The target is a glutamyl-tRNA amidotransferase from the Microgenomates group, or possibly one domain of it: MDFKAQLMDQMKQAMKARDSVRVGTLRYLLSELKNAEIDQGELTPEAVTKVITKQVKQMKDALKDFVAAGRDEIVAEESQKIAILEEFLPDQMSDEDLEVLVSEVVSGTDERNMGKLIGMVMSKVSGQADGGRVSAAVKKALS

The starting design is a 71-residue helical minibinder: MSERRRREGEILFRLLIRYAIRTGNRRLERKVRSAMEEGRVDDAVWILAGLDAPARREIIRLFQEELERER

The predicted pose of the binder on its target:
């Protein structure tokens, strides 16, 4: 399956709809995928998902720094772009489902090391929650 | 595109170029220069987000300092 062809088709549809935010977001994503291909060769669907997940995580982390700097309007503007990228990811687990999963993992083990608990939960979320959400949920569960 | 958003993107581009030159990162420099030349100010935040956290935080600090000088 040629994910880049799908992406270019969605860009074409966004251009027809005059959705400039989506066009710009997908153009940037395509550029990042091409950069990854330089390092890895042709990307598998799993590798494409990893690129998108990393990009979303990097932007979410950057937006936290902008919140700390008092720039909430930048956060609001860029959150639209994050949502567009997330359309390409597996359906995300709700906060409630994540809390249940984390509770089940923590109650099923004597392990108290935060990093090990996070790893155990990450193996179970199957891409439906990023590491930051998992880390926060584990921390909350241990408090 | 608001005039404020365009100006802020241009400030970020200048800071990113300075950083790329200082660190010898030619790929970053070309990426930023290409975006600047094409007027793609929206890319500035995405490029910034791709830097490691210490570099990103330093550039955000400098960005805020530059905005304070403009008042």

The site on the target is almost entirely helical. Tyr28, Met59, Ala62, Phe66 and Ile74 offer nonpolar surface, among acidic residues such as Asp65, Glu73 and Glu77 and the basic Arg27, Arg71 and Lys81. Every structure and binding effect here comes from computation, not measurement. Each mutant is compared with the parent sequence, meaning the best design so far.

Which way, if any, does A49Q move binding to the target?

Prediction: Neither way. Binder Ala49, on helix 3, rests against target Gln58 and Met59. Glutamine leaves Gln58, reaches target Ala62 and Phe66 and hydrogen-bonds to Glu78. Binder Val45 and Phe63 lose some packing, which may cancel the gain, and alanine stays.

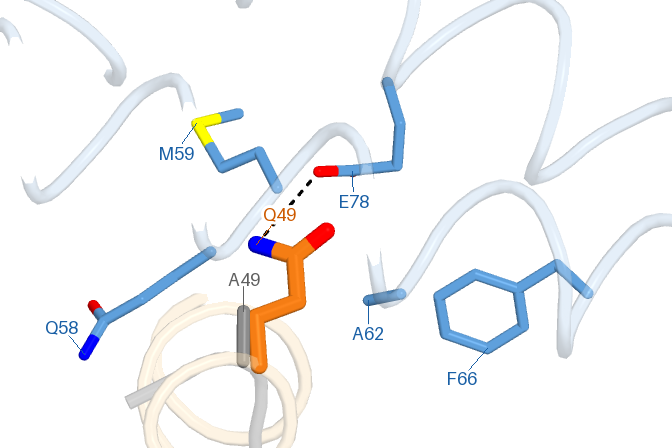
A49Q near target Gln58, Met59, Ala62, Phe66 and Glu78, with the old side chain gray, the new one orange and the target residues blue. Only one of the repeated predictions is pictured each time, with dashes for its possible hydrogen bonds; a bond that most other predictions lack is treated as absent in the text.

How is binding affected by L48Y?

Prediction: Positively. On binder helix 3, Leu48 touches only target Phe66. Tyrosine also covers Ala62 and Asp65 and hydrogen-bonds to the latter, so a ring with a polar tip seems to suit this border between nonpolar and acidic surface. Binder Ser2 and Arg5 gain contacts around target Glu73 as well. L48Y enters the parent sequence.

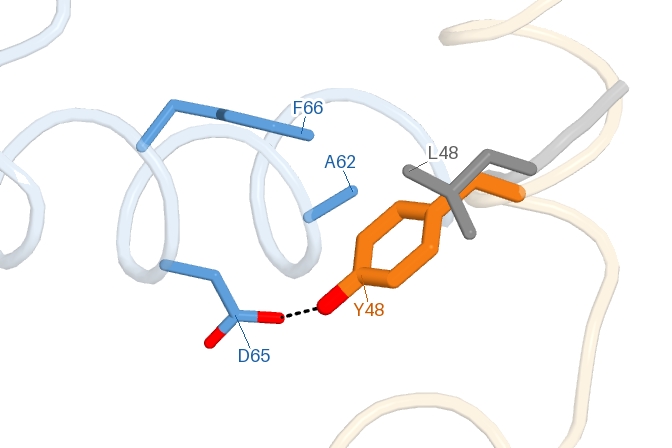
L48Y with target Ala62, Asp65 and Phe66.

Could you say whether V45P is a favourable change for binding?

Prediction: Yes, favourable. Valine and proline at this helix 3 position both meet target Phe66, Ile74 and Glu78, while binder Ile47 newly reaches target Tyr28. Proline's compact ring restricts the backbone and may seat the helix better. The mutation is kept.

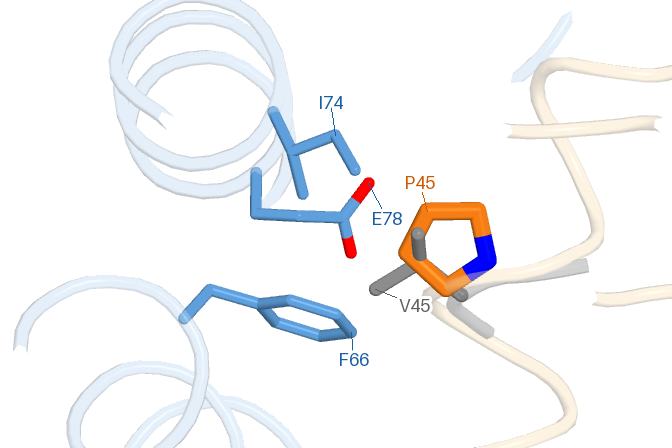
V45P with target Phe66, Ile74 and Glu78.

Is the V41A mutant a stronger or weaker binder than the parent sequence?

Prediction: Neither, about on par. Binder Val41, on helix 3, has no lasting contact with the target, and nor does alanine, so trimming it probably costs the interface nothing. Valine remains.

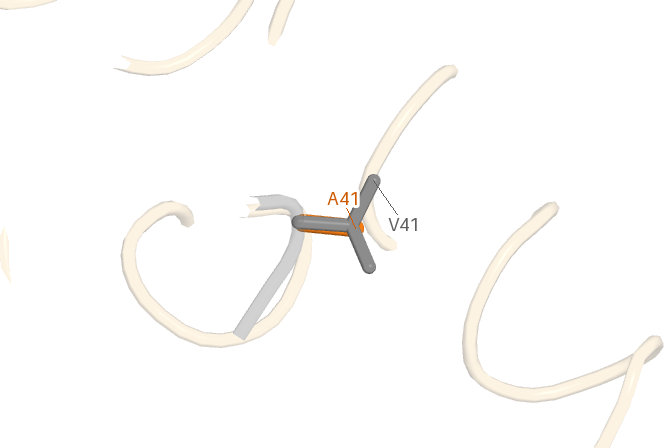
V41A, with no target residue near enough to draw.

For the R5A mutant, in which direction does binding go?

Prediction: Downward; binding deteriorates. Binder Arg5, on helix 1, lies along target Glu73, Ile74 and Glu77 and forms a salt bridge with Glu77. Alanine retains only the Glu73 contact. This acidic patch appears to reward length and positive charge, and arginine stays.

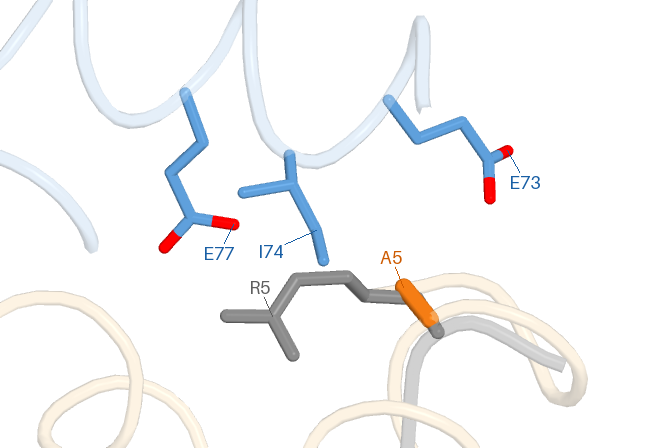
R5A with target Glu73, Ile74 and Glu77.

How does F63Y affect binding?

Prediction: Negatively. Binder Phe63, on helix 4, leans on target Arg71, whereas tyrosine shifts to Phe66 and Ile74. The cost may come from leaving Arg71, or from bringing a hydroxyl onto nonpolar surface. The mutation is dropped.

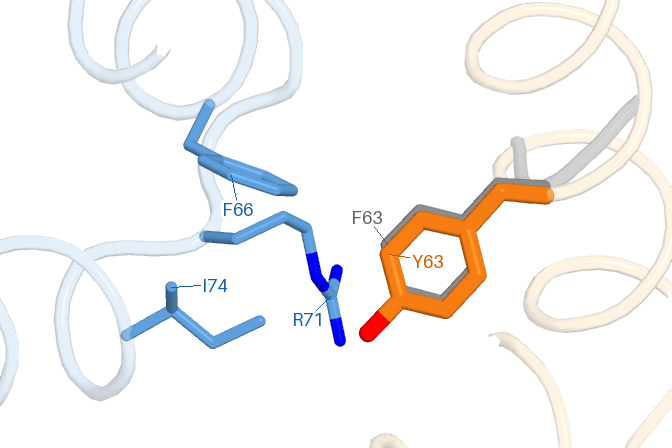
F63Y with target Phe66, Arg71 and Ile74.

Would you call R27K favourable for binding?

Prediction: Neutral, neither favourable nor harmful. Binder Arg27, on helix 2, forms a salt bridge with target Asp39, which the shorter lysine does not maintain. That pairing apparently contributes little. The parent sequence is unchanged.

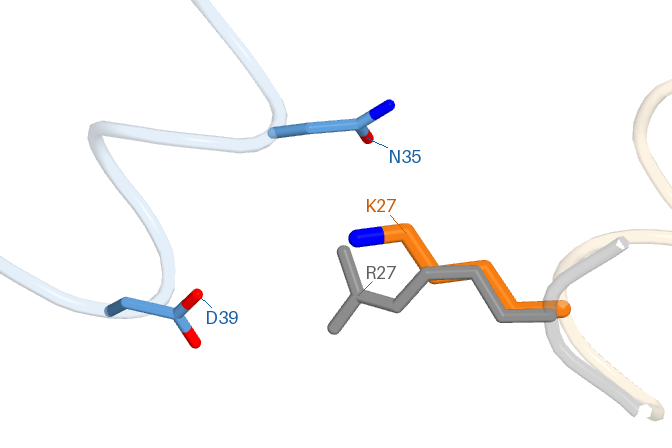
R27K with target Asn35 and Asp39.

Does R56Y make a stronger or weaker binder than the parent sequence?

Prediction: Much weaker. Binder Arg56, on helix 4, forms a salt bridge with target Asp65, and the uncharged tyrosine only grazes that residue. This charge pair seems to be an important anchor, and arginine is retained.

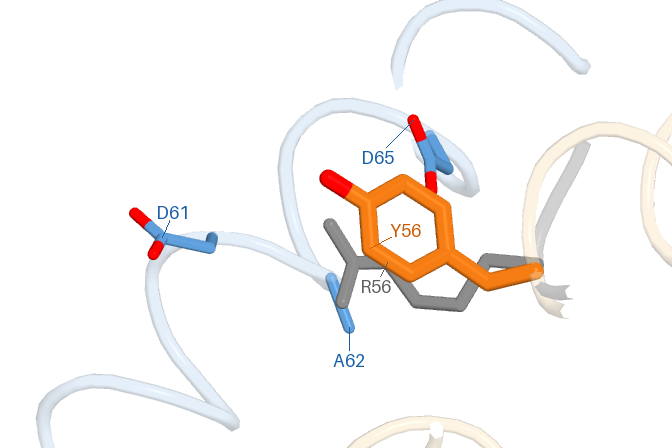
R56Y with target Asp61, Ala62 and Asp65.

Which way, if any, does binding shift with R27M?

Prediction: No real shift. Methionine removes both the charge of binder Arg27 and its salt bridge to target Asp39. As with lysine, the bridge looks dispensable, but the mutation brings no gain and is set aside.

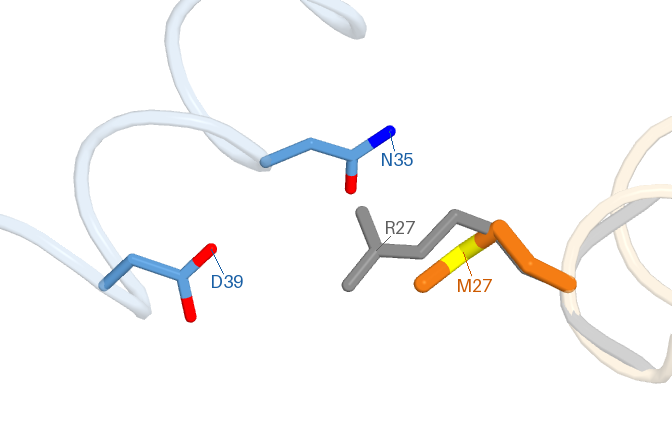
R27M with target Asn35 and Asp39.

How is binding affected by D42N?

Prediction: It isn't, really. Binder Asp42, on helix 3, has a backbone hydrogen bond with target Lys81, and asparagine preserves it. Such a bond need not depend on side-chain charge, which may explain the tolerance. Aspartate stays.

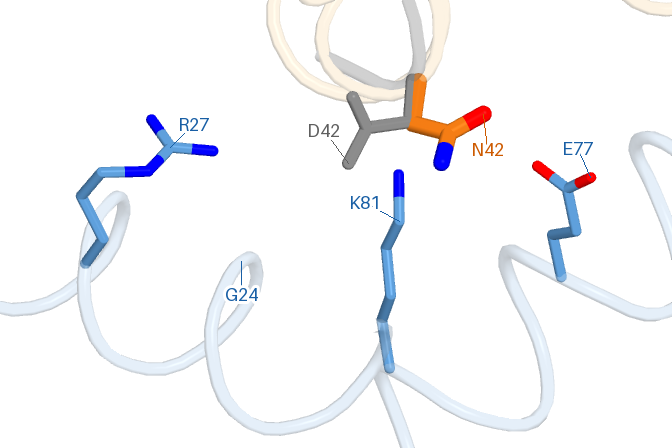
D42N with target Gly24, Arg27, Glu77 and Lys81.

Is the combination P45I/W46L/L67W favourable for binding?

Prediction: No, strongly unfavourable. On binder helix 3, Trp46 spans target Thr25, Tyr28, Met59, Lys81 and Leu85 and hydrogen-bonds to Gln55. Leucine keeps just Tyr28 and Met59, adding a backbone hydrogen bond with Tyr28. Binder Ile45 loses proline's contact with target Ile74, while Trp67, on helix 4, meets target Arg71 as leucine did. Binder Ser2 and Arg5 also lose contacts, although Arg4 gains a salt bridge to target Glu73. Thinner packing is a plausible cause, but no single mutation can be blamed. None is kept.

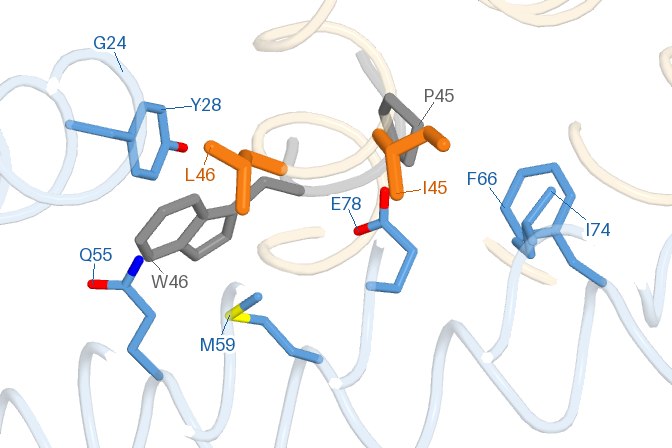
W46L and P45I with target Tyr28, Gln55, Met59, Phe66, Ile74 and Glu78.

Is the R40H/W46M/A49S mutant stronger or weaker than the parent sequence?

Prediction: Stronger. Binder Arg40, in a loop, sits against the likewise positive target Arg27. Histidine hydrogen-bonds to that arginine instead, and binder Asp42 gains a salt bridge to it. Binder Met46 covers less than tryptophan but holds target Tyr28, Met59 and Lys81, and binder Ser49 touches target Gln58 as well as Met59. Relief of charge repulsion is a reasonable reading, though the mutations are not tested separately. All three join the parent sequence.

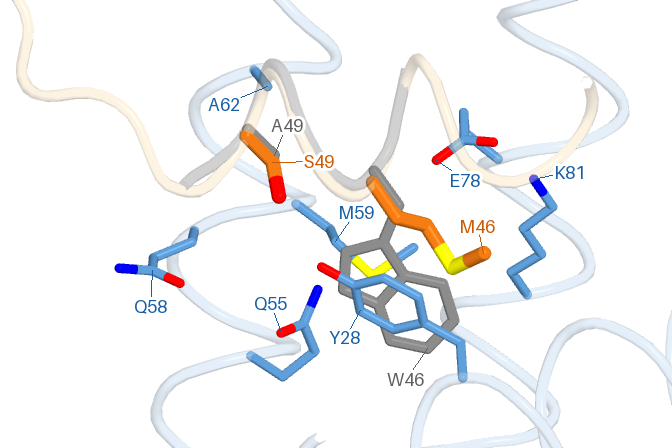
W46M and A49S with target Tyr28, Gln55, Gln58, Met59 and Lys81.

For D42S/D43E/P45Q, what is the direction of any change in binding?

Prediction: Steeply downward. All three lie on binder helix 3. Ser42 keeps the backbone hydrogen bond with target Lys81 but loses the salt bridge to target Arg27, while binder Glu43 and Gln45 keep their predecessors' partners. Packing also lapses between binder Arg5 and target Glu77, and between binder Phe63 and target Arg71. The missing charge could be responsible, as could a polar amide beside target Phe66 and Ile74. The set is discarded.

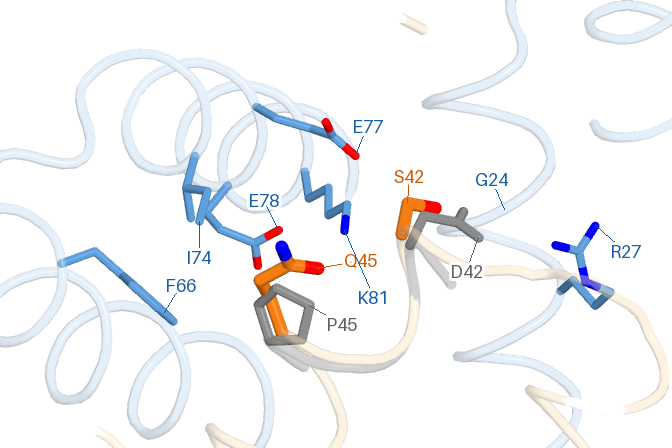
P45Q and D42S with target Arg27, Phe66, Ile74, Glu78 and Lys81.

What does R4L do to binding?

Prediction: Very little. Binder Arg4, on helix 1, gives up its salt bridge to target Glu73, and leucine merely brushes Arg71. New contacts from binder Ser2 to target Glu73 and from binder Glu8 to target Ile74 may compensate. Arginine remains.

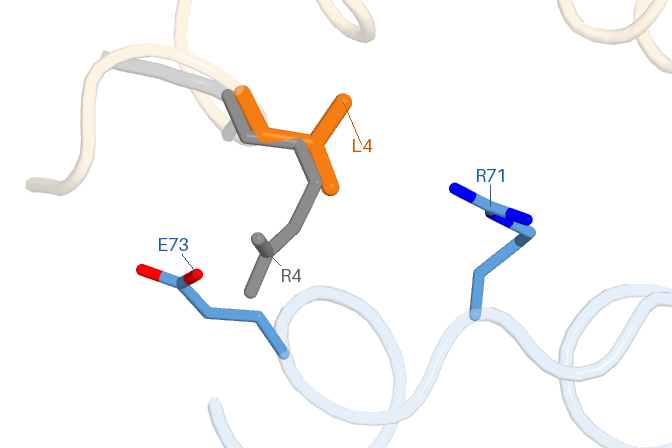
R4L with target Arg71 and Glu73.

Could you say whether P45L is a favourable change?

Prediction: No, highly unfavourable. Leucine touches target Phe66, Ile74 and Glu78 just as binder Pro45 does, so these partners do not explain the drop. However, binder Ser2 loses its hydrogen bond to target Glu73, and binder Arg5 its packing against target Ile74 and Glu77. The bulkier side chain may disturb how helix 1 sits. Proline stays.

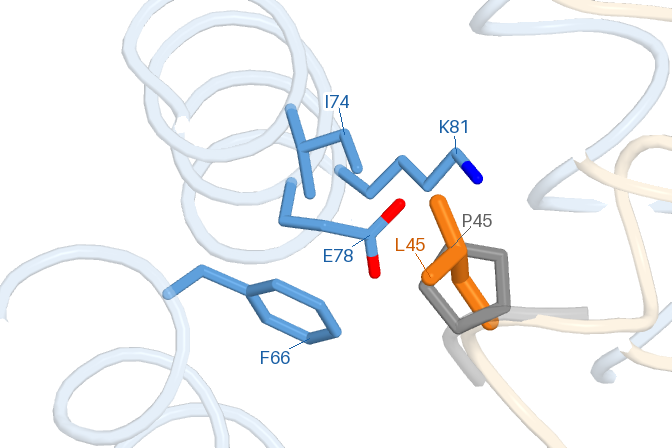
P45L with target Phe66, Ile74, Glu78 and Lys81.

Does the Y48F mutant bind more strongly or more weakly than the parent sequence?

Prediction: About the same. Phenylalanine lacks binder Tyr48's hydrogen bond to target Asp65 but still covers Ala62, Asp65 and Phe66. This suggests that the earlier gain over leucine owes more to the aromatic ring than to the hydroxyl. Tyrosine is retained.

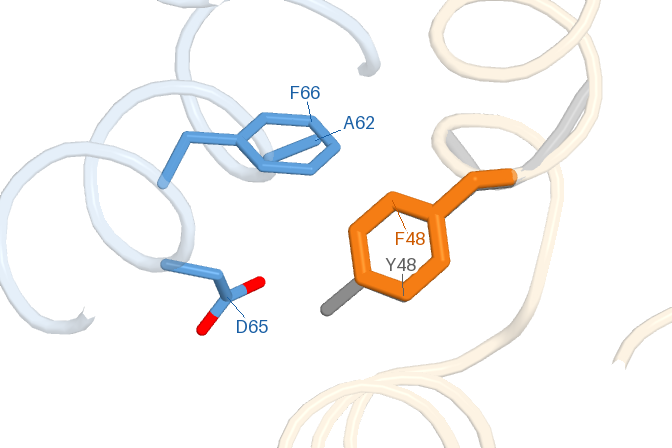
Y48F with target Ala62, Asp65 and Phe66.

In which direction, if any, does S49M take binding?

Prediction: Downward. Binder Ser49 touches target Gln58 and Met59, while methionine extends to Ala62, Leu63, Phe66 and Glu78 and has a backbone hydrogen bond with Gln58. Yet binder Asp43 and Ile47 come away from target Tyr28, and binder Arg27 from target Asp39. Size alone is an unlikely cause, since glutamine is tolerated here in the starting design; methionine may instead settle in a way that lifts helix 3 from Tyr28. Serine stays.

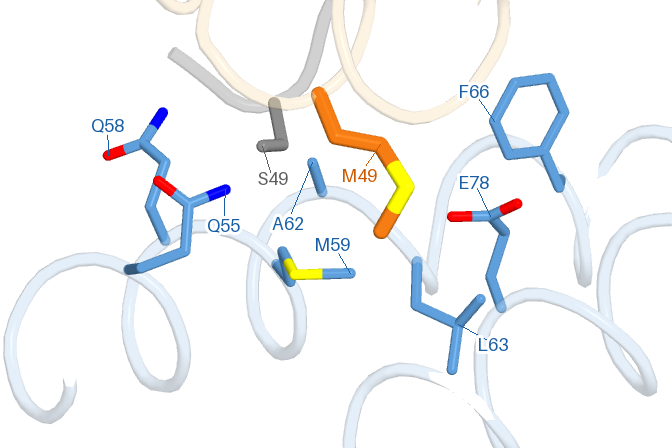
S49M with target Gln58, Met59, Ala62, Leu63, Phe66 and Glu78.

How is binding affected by F63L?

Prediction: Hardly at all. Binder Phe63 now touches target Arg71 and Ile74, and leucine keeps only Arg71. Set beside the tyrosine result, this suggests that a nonpolar side chain against Arg71 is enough. The mutation is not adopted.

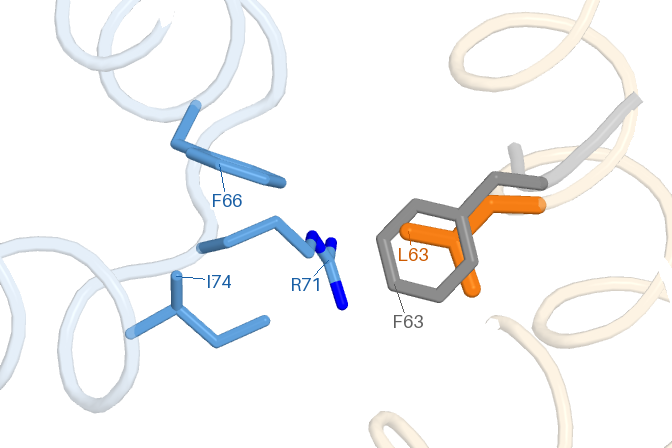
F63L with target Phe66, Arg71 and Ile74.

Is D43E a favourable change for binding?

Prediction: Neutral. Like binder Asp43, glutamate pairs with target Arg27 and lies against Tyr28, and aspartate is kept. The large loss with D42S/D43E/P45Q therefore probably arises from the other mutations or from the combination.

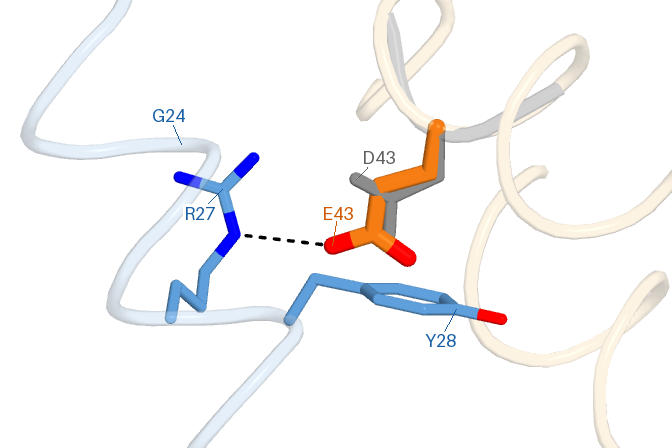
D43E with target Gly24, Arg27 and Tyr28.

The best design overall carries R40H/V45P/W46M/L48Y/A49S. It is predicted to bind far better than the starting design, with a confidently modelled interface: MSERRRREGEILFRLLIRYAIRTGNRRLERKVRSAMEEGHVDDAPMIYSGLDAPARREIIRLFQEELERER

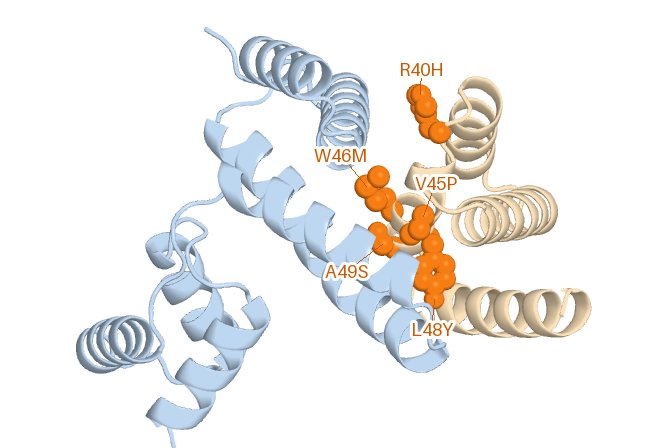
The whole final complex, with the target pale blue, the binder pale orange and the side chains that differ from the start as orange spheres.

What, then, does this target want from a binder? On binder helix 3, the predictions favour a compact proline at 45 against target Phe66 and Ile74, and an aromatic ring at 48 over target Ala62, Asp65 and Phe66. They favour binder His40, Met46 and Ser49 as a group, with acidic residues at 42 and 43 facing target Arg27. On the other helices, they favour binder Arg5 and Arg56, paired with target Glu77 and Asp65 respectively, and a nonpolar residue at binder position 63.

Binder positions 4, 27 and 41 tolerate the replacements tried, so not every salt bridge appears to matter. The predictions argue against leucine at 45, methionine at 49, tyrosine at 63 and giving up the arginine at 5 or 56. They also suggest caution with any side chain that gains contacts of its own while its neighbours lose theirs.